# A nanobody against a DUF7674 domain

The target was a DUF7674 domain-containing protein from Alphaproteobacteria: MLARDDMFTPLLEADPTFLPRWREFLSEWSDEPDDLPLYVALGELAHHIIEMQRAGNTAALQKVFDVVERWHIEGDRYVSEAATIGLLEGIQNILVSGKSSEGVLGSDFEPYFGPETRRWWDKLYRFWDGDTSALQFDT

The starting binder was a 116-residue nanobody: QVQLVESGGGLVRTGGSLRLSCAASGSISRGRIFKWYRQAPGLQREWIATIGFLGRVKYASSVEGRFTGSRENEETVYLYLNNLEPEDTAVYYCEVSIIFSPETYWGQGTQVTVSS

Predicted complex (target, then binder):
Amino acid sequence: MLARDDMFTPLLEADPTFLPRWREFLSEWSDEPDDLPLYVALGELAHHIIEMQRAGNTAALQKVFDVVERWHIEGDRYVSEAATIGLLEGIQNILVSGKSSEGVLGSDFEPYFGPETRRWWDKLYRFWDGDTSALQFDT
Amino acid sequence: QVQLVESGGGLVRTGGSLRLSCAASGSISRGRIFKWYRQAPGLQREWIATIGFLGRVKYASSVEGRFTGSRENEETVYLYLNNLEPEDTAVYYCEVSIIFSPETYWGQGTQVTVSS
Repeated sequence: MLARDDMFTPLLEADPTFLPRWREFLSEWSDEPDDLPLYVALGELAHHIIEMQRAGNTAALQKVFDVVERWHIEGDRYVSEAATIGLLEGIQNILVSGKSSEGVLGSDFEPYFGPETRRWWDKLYRFWDGDTSALQFDT
Repeated sequence: QVQLVESGGGLVRTGGSLRLSCAASGSISRGRIFKWYRQAPGLQREWIATIGFLGRVKYASSVEGRFTGSRENEETVYLYLNNLEPEDTAVYYCEVSIIFSPETYWGQGTQVTVSS
């Protein structure tokens, strides 16, 4: 079971280019080292993923999404929820807003998804298209 | 247990504005999605807006451009009603859904009345 405190360890190993943002996040929250607001860090990761897509960094994107798949499968309740409503929803929100996402489509990330990442990614779109139960139930 | 309190309703003239608020209290750590509905006399309840966990808002076409939803924090959302018309007269309800759970809660509603 991958827990909250270990959530970002495999991510930083998979993509060291996220380290500068991670260090800045830790610095900004240095007064709360035992209660880090990881959803803030997931927002930074969502923007970083968009930037990696713009840069054409295919190998790094695949490794990052392998970790996201692991968050869905091996994560505890906190980690698996945060993978969906923190990271995946964060990416979709950036894409919908059009800010900092020019030239990037949601379909650009689909080749990197494992099965659980794909399933929750699609459920988020279903939810926003009016299927309000899509995020309440596992089907 | 979650308790929802809507407020900010009232009487306003055509073209006026109101701010509705919905505060959800209780031991819910996260994963709250807020929705606004309204029900005019003799009509079925109408979905108005959805406010997601991260603050994204989607509107019904009937109110898009006039109403603005926002999320202040994990417990409180607003609905700004602008350019109100008599047809907007209704009881406005807040609903909160808990992510990854069948739990859904409703407020008692706040009356909005728009006079000509």

The site was mostly helical. It combined the target's hydrophobic Ile85, Val96, Trp120, Phe127, Trp128 and Leu135 with polar residues such as Glu81, Glu89, Asn93 and Gln136, and it extended to a loop carrying Phe137. All three of the binder's antigen-binding loops, CDR1 to CDR3, reached it. Residues are numbered sequentially along each chain, not by an antibody scheme. All structures and outcomes here were predicted, and real binding may differ.

## CDR2 and its neighbouring loops

Round 1 changed the binder's arginine 56 to tyrosine. In CDR2, the arginine had lain against the target's Asn93, Val96 and Trp128. The variant ranked far worse than the starting design. It had no reliable binding pose, perhaps because a rigid ring could not follow the path of the long, flexible arginine.

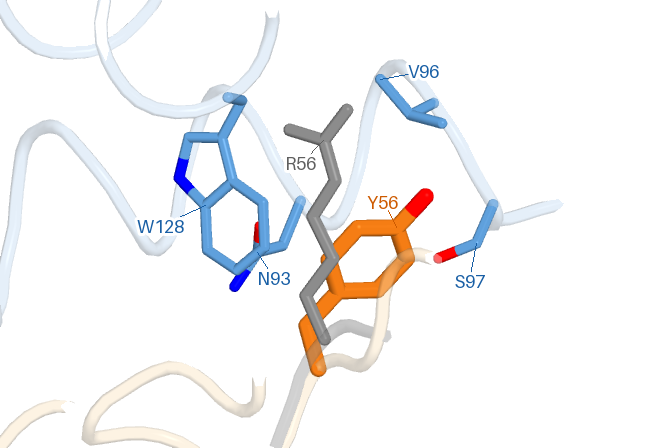
Arginine 56 to tyrosine near the target's Asn93, Val96, Ser97 and Trp128, with the old side chain gray, the new one orange and target residues blue. Throughout, dashed lines are the polar contacts of just the one model drawn; the text counts only contacts that most of the models share.

Round 2 took the binder's serine 97 to tyrosine, at a CDR3 position that had only grazed the target's Gln136. This design scored far below the start. Tyr97 packed against Thr132 and Gln136, but the binder's Ser101 and Glu103 each lost a backbone hydrogen bond to Gln136, and Arg56 left Val96. The ring may have crowded an existing polar network.

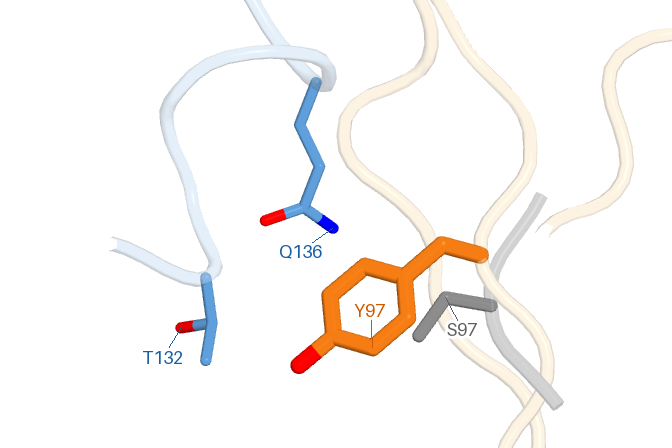
Serine 97 to tyrosine in the binder, with the target's Thr132 and Gln136.

Round 3 combined isoleucine 33 to phenylalanine with arginine 56 to glycine. Ile33, in CDR1, had touched the target's Phe127 and Leu135, while Arg56 had covered Asn93, Val96 and Trp128. The pair ranked worse. Phe33 reached Glu89, Leu124, Phe127 and Trp128, and Gly56 made only a backbone hydrogen bond to Asn93. The binder's framework gained contacts around Asp129 and Gly130, while its Phe53 left Ile85 and its Leu54 left Glu89. The binder seemed to have shifted, though neither substitution could be singled out.

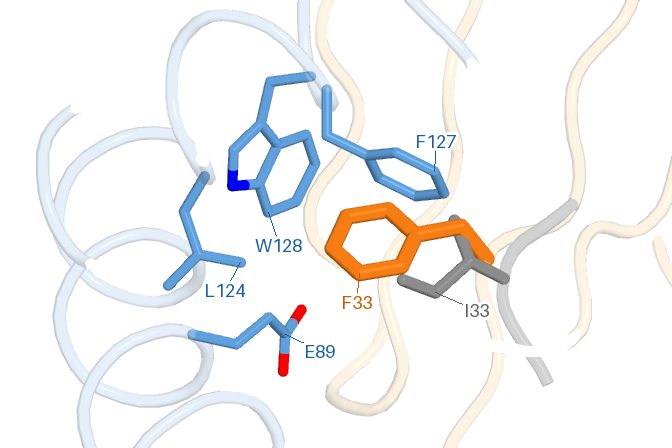
Isoleucine 33 to phenylalanine, with the old binder laid onto the new pose, near the target's Glu89, Leu124, Phe127 and Trp128.

In round 4, leucine 54 to proline came with serine 97 to aspartate. The leucine, in CDR2, had rested on the target's Glu89, and the serine had brushed Gln136. The result fell far below the start, with no dependable pose. Proline restricts the backbone and aspartate adds charge to an already acidic interface, so either could have been responsible.

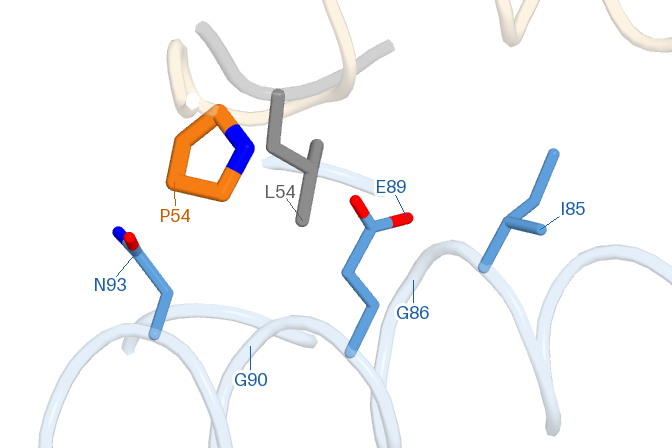
Leucine 54 to proline beside the target's Ile85, Gly86, Glu89, Gly90 and Asn93.

Round 5 paired arginine 56 to asparagine with serine 101 to alanine. Arg56 had spanned Asn93, Val96 and Trp128, and Ser101 in CDR3 had hydrogen-bonded to the target's Gln136 through its backbone. Together they ranked far worse. Ala101 kept those bonds, which needed no hydroxyl. Asn56 hydrogen-bonded to Asn93 and touched Trp128 but missed Val96. Shorter reach was a plausible cost, although the alanine was never tested alone.

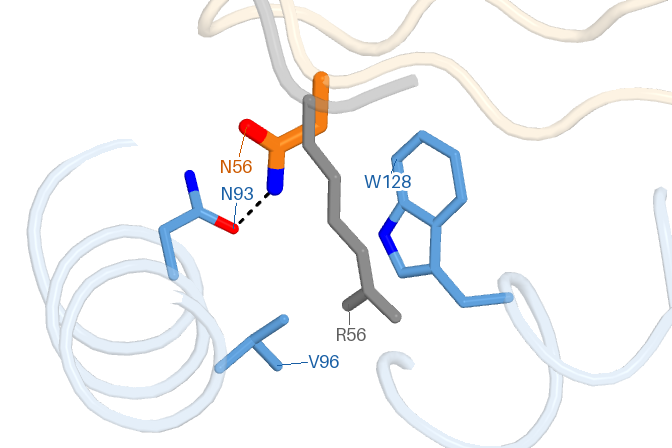
Arginine 56 to asparagine, with the target's Asn93, Val96 and Trp128.

Round 6 tested a single substitution on that same patch, arginine 56 to glutamine. It scored below the start. Gln56 stayed on the target's Trp128 and hydrogen-bonded to Glu89, but gave up Asn93 and Val96. A new hydrogen bond apparently did not replace arginine's length or its positive charge near an acidic surface.

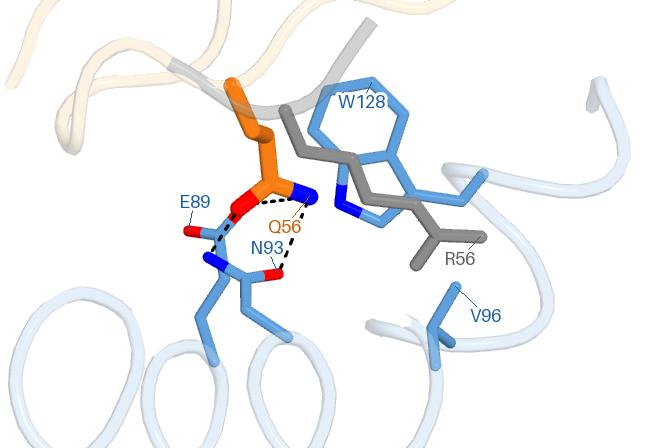
Arginine 56 to glutamine among the target's Glu89, Asn93, Val96 and Trp128.

Round 7 changed glycine 52 to methionine in CDR2 and threonine 104 to arginine in CDR3. The glycine had sat at the fringe of the target's Glu89 and Trp128, and the threonine had hydrogen-bonded to Gln136. This variant ranked far worse, and its placement was uncertain. Both substitutions added bulk, and either might have been too large.

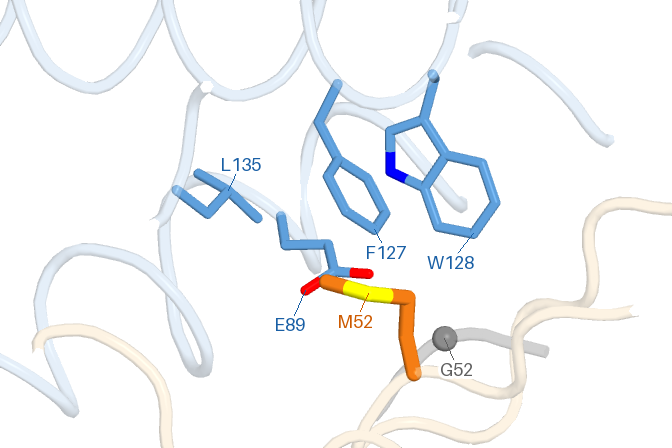
Glycine 52 to methionine near the target's Glu89, Phe127, Trp128 and Leu135.

## CDR3 along Leu135 to Phe137

Round 8 turned the binder's proline 102 to tyrosine. The proline had packed against the target's Phe137. The design ranked worse than the start. Tyr102 kept that contact and reached Thr139, but the binder's Thr104 lost its hydrogen bond to Gln136. Proline may have been holding the loop in a useful shape.

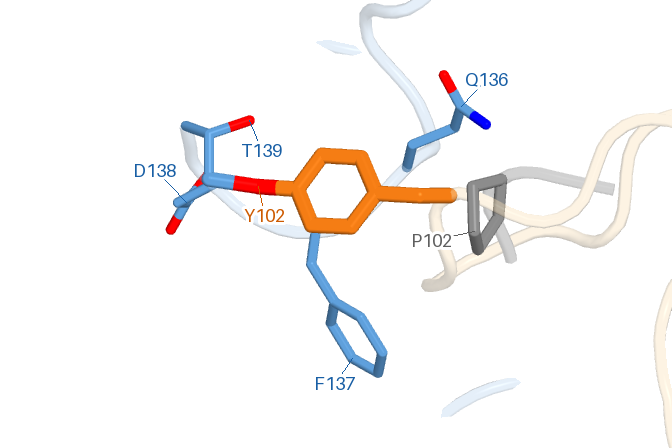
Proline 102 to tyrosine beside the target's Gln136, Phe137, Asp138 and Thr139.

Round 9 joined isoleucine 33 to leucine with phenylalanine 100 to proline. Ile33 had contacted the target's Phe127 and Leu135. Phe100 had packed on Glu81 and Trp120 and shared a backbone hydrogen bond with Leu135. The combination scored far below the start and yielded no trustworthy pose. Proline lacks both an aromatic ring and a backbone NH, making it the likelier cause, though this was not isolated.

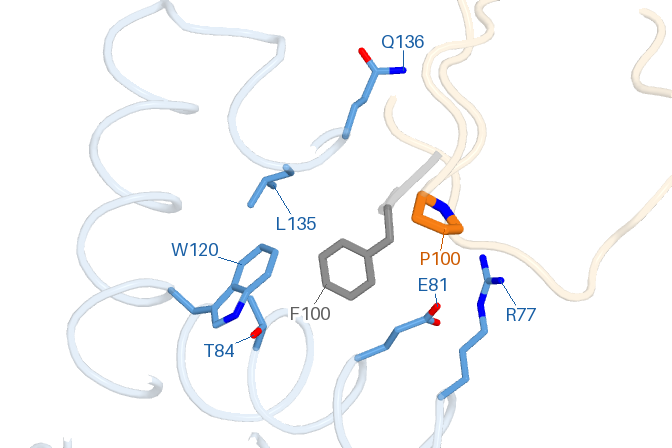
Phenylalanine 100 to proline, with the variant laid onto the earlier design's pose, near the target's Arg77, Glu81, Thr84, Trp120, Leu135 and Gln136.

## The helical face under CDR1 and CDR2

Round 10 changed arginine 30 to methionine and arginine 56 to methionine. Arg30, in CDR1, had touched the target's Tyr78 and sat near the like charge of Arg4, while Arg56 had lain across Asn93, Val96 and Trp128. The double substitution ranked far worse. Met30 packed on Arg77, and Met56 kept Asn93 and Trp128 but not Val96. Removing positive charge against an acidic target may have outweighed any relief from repulsion.

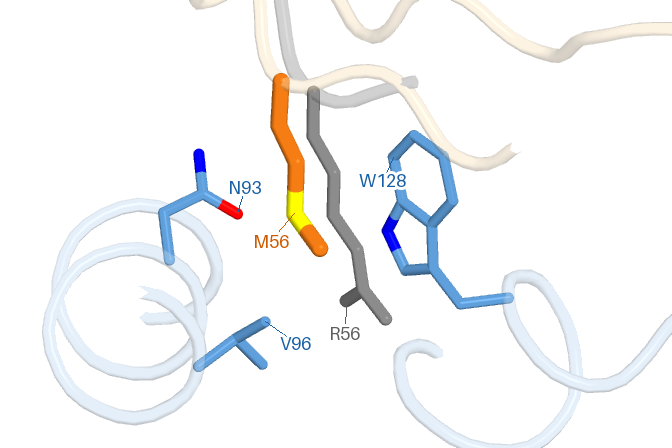
Arginine 56 to methionine, with the target's Asn93, Val96 and Trp128.

In round 11 the only substitution was leucine 54 to aspartate, where the binder had leaned on the target's Glu89. It scored far below the start, and no convincing pose emerged. Aspartate probably lost the leucine's nonpolar packing while bringing a negative charge up to the glutamate.

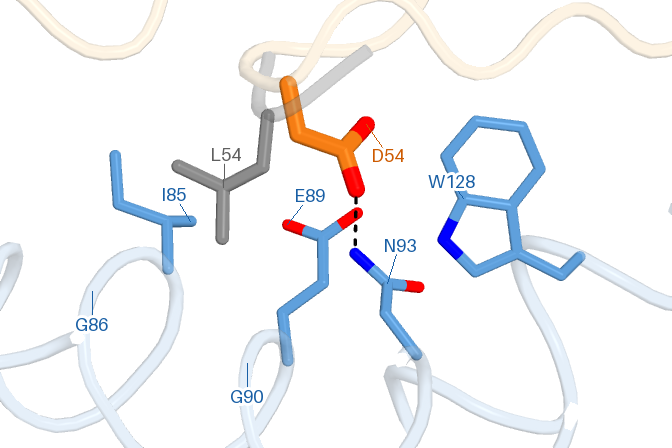
Leucine 54 to aspartate near the target's Ile85, Gly86, Glu89, Gly90, Asn93 and Trp128.

Round 12 combined leucine 54 to valine with proline 102 to methionine, replacing the residues that had touched the target's Glu89 and Phe137, respectively. The design ranked far worse and could not be placed reliably. Every replacement of Leu54 had ended this way, suggesting that its length and shape mattered, but here the loss of proline could also have contributed.

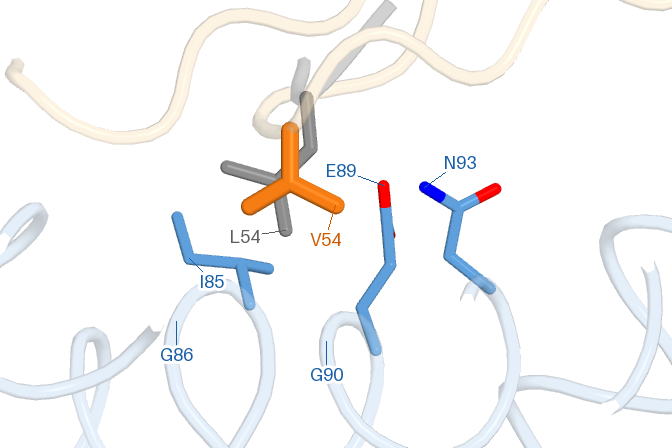
Leucine 54 to valine beside the target's Ile85, Gly86, Glu89, Gly90 and Asn93.

## The contact with Phe137

Round 13 changed proline 102 to isoleucine, again at the binder's contact with the target's Phe137. It ranked worse than the start. Ile102 still packed on Phe137, so the contacts did not explain the drop; a less constrained backbone was one possibility.

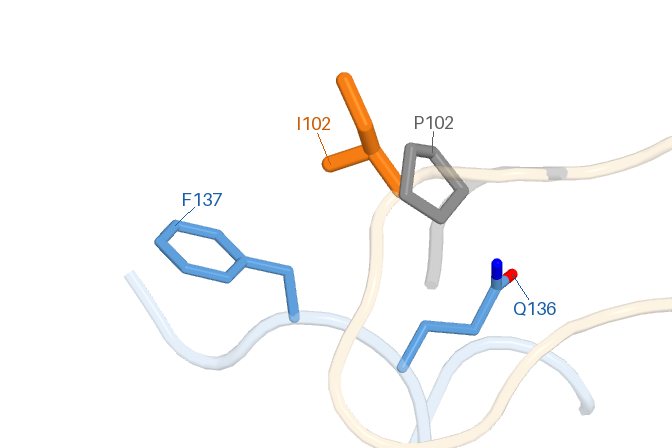
Proline 102 to isoleucine, with the target's Gln136 and Phe137.

Round 14 took the same proline 102 to phenylalanine. This variant scored below the start, which remained the best design so far. Phe102 left the target's Phe137 and only skimmed Gln136 and Asp138, and the binder's Arg56 lost Val96. Since aromatic and aliphatic replacements had both fallen short, proline's backbone geometry seemed more important than added hydrophobic surface.

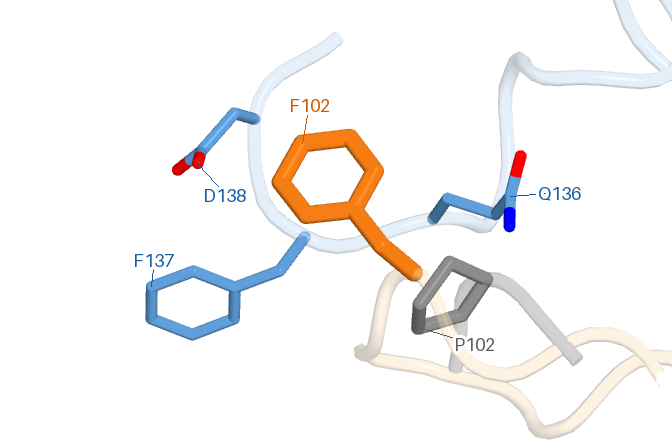
Proline 102 to phenylalanine near the target's Gln136, Phe137 and Asp138.

## The surface around Ile85 and Trp120

Round 15 paired isoleucine 33 to alanine with isoleucine 99 to leucine. Ile33 had touched the target's Phe127 and Leu135, and Ile99 in CDR3 had touched Ile85. The pair ranked better and became the best design so far. Ala33 kept Phe127, while Leu99 spread across Glu81, Thr84, Ile85, Trp120 and Leu135. The binder's Phe53 gained a backbone hydrogen bond to Glu89, although CDR3 lost some bonds to Gln136. The smaller alanine may have made room for leucine to settle against Leu135, but their contributions could not be separated. Both were carried forward.

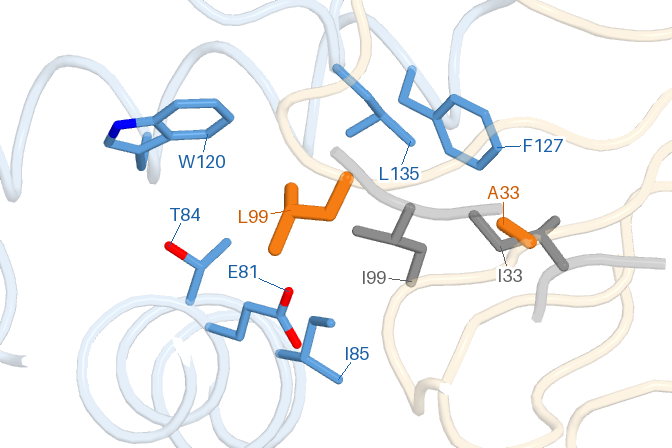
Isoleucine 99 to leucine and isoleucine 33 to alanine, with the target's Glu81, Thr84, Ile85, Trp120, Phe127 and Leu135.

Round 16 changed leucine 99 to phenylalanine, within that patch from Glu81 to Leu135. The variant scored above the best design so far and replaced it. Phe99 touched the same target residues, probably filling the space between them more completely. The binder's Arg30 moved from Tyr39 to form a salt bridge with Glu81, despite the nearby like charge of Arg77, while Phe100 left Ser80 and Glu81.

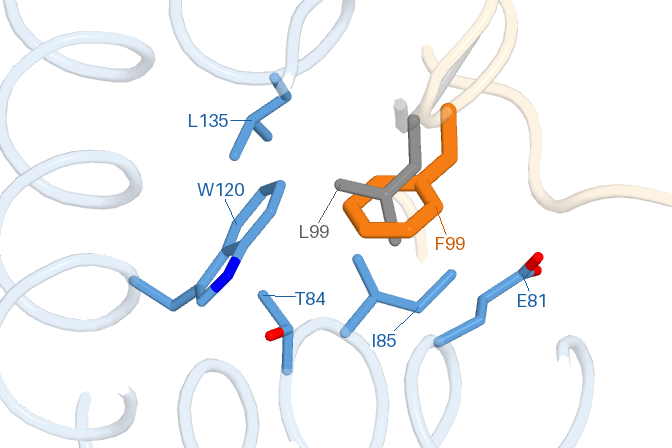
Leucine 99 to phenylalanine among the target's Glu81, Thr84, Ile85, Trp120 and Leu135.

Round 17 combined isoleucine 51 to glutamate with phenylalanine 99 to leucine. Ile51, in CDR2, had made only marginal contact with the target's Trp128, and Phe99 had occupied the patch around Ile85 and Trp120. The design ranked worse than the best design so far. Glu51 stayed peripheral and Leu99 kept the same neighbours, but Arg30's salt bridge to Glu81 disappeared. This agreed with the earlier preference for phenylalanine and left the glutamate's effect unclear.

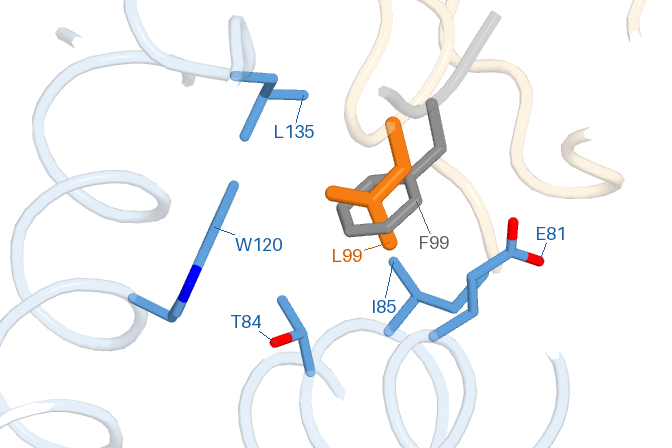
Phenylalanine 99 to leucine, with the target's Glu81, Thr84, Ile85, Trp120 and Leu135.

Round 18 changed glutamate 95 to aspartate and phenylalanine 99 to arginine. The binder's Glu95 had just reached the target's Thr132, while Phe99 had packed on Glu81, Thr84, Ile85, Trp120 and Leu135. The variant scored far below the best design so far, with no credible pose. Burying a charge in a largely nonpolar patch was the likelier cause, even with Glu81 nearby, although the aspartate could not be excluded.

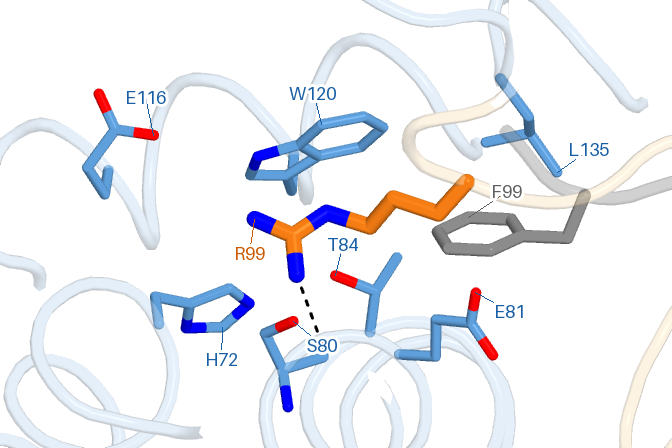
Phenylalanine 99 to arginine near the target's His72, Ser80, Glu81, Thr84, Glu116, Trp120 and Leu135.

## The whole interface

The best design overall came from round 16 and carried isoleucine 33 to alanine and isoleucine 99 to phenylalanine. It ranked far better than the start, and its interface was predicted with confidence. Its model also showed the CDR3 bonds to Gln136 that had been missing in round 15.

Its sequence was: QVQLVESGGGLVRTGGSLRLSCAASGSISRGRAFKWYRQAPGLQREWIATIGFLGRVKYASSVEGRFTGSRENEETVYLYLNNLEPEDTAVYYCEVSIFFSPETYWGQGTQVTVSS

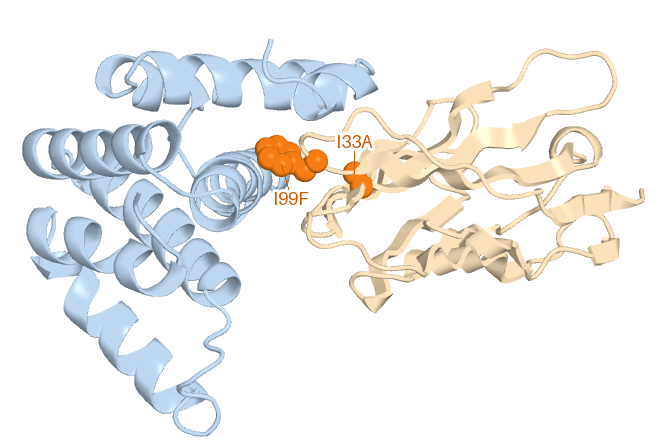
The final complex, with the target pale blue, the binder pale orange and the side chains that differ from the start as orange spheres.

The predictions favored a large hydrophobic side chain at binder position 99, against the target's Thr84, Ile85, Trp120 and Leu135. Phenylalanine did best, in a design with a small alanine at position 33 facing Phe127. Alongside, the binder's Phe53 covered Ile85, Phe127 and Leu135, and its Phe100 packed on Trp120 and Phe137.

They also favored keeping the binder's Leu54 against Glu89, its long, charged Arg56 across Asn93, Val96 and Trp128, and its rigid Pro102 against Phe137. CDR3 hydrogen-bonded to Leu135 and Gln136, mostly through its backbone, and the binder's Arg30 and Lys58 formed salt bridges with the target's Glu81 and Asp129.

The predictions argued against an acid at binder position 54, a bulky ring at 97, and any tested replacement of Arg56 or Pro102. Less certainly, because they came with other substitutions, they disfavored proline at 100 and charge at 99. New contacts alone were a poor guide, since several variants gained them and still ranked worse.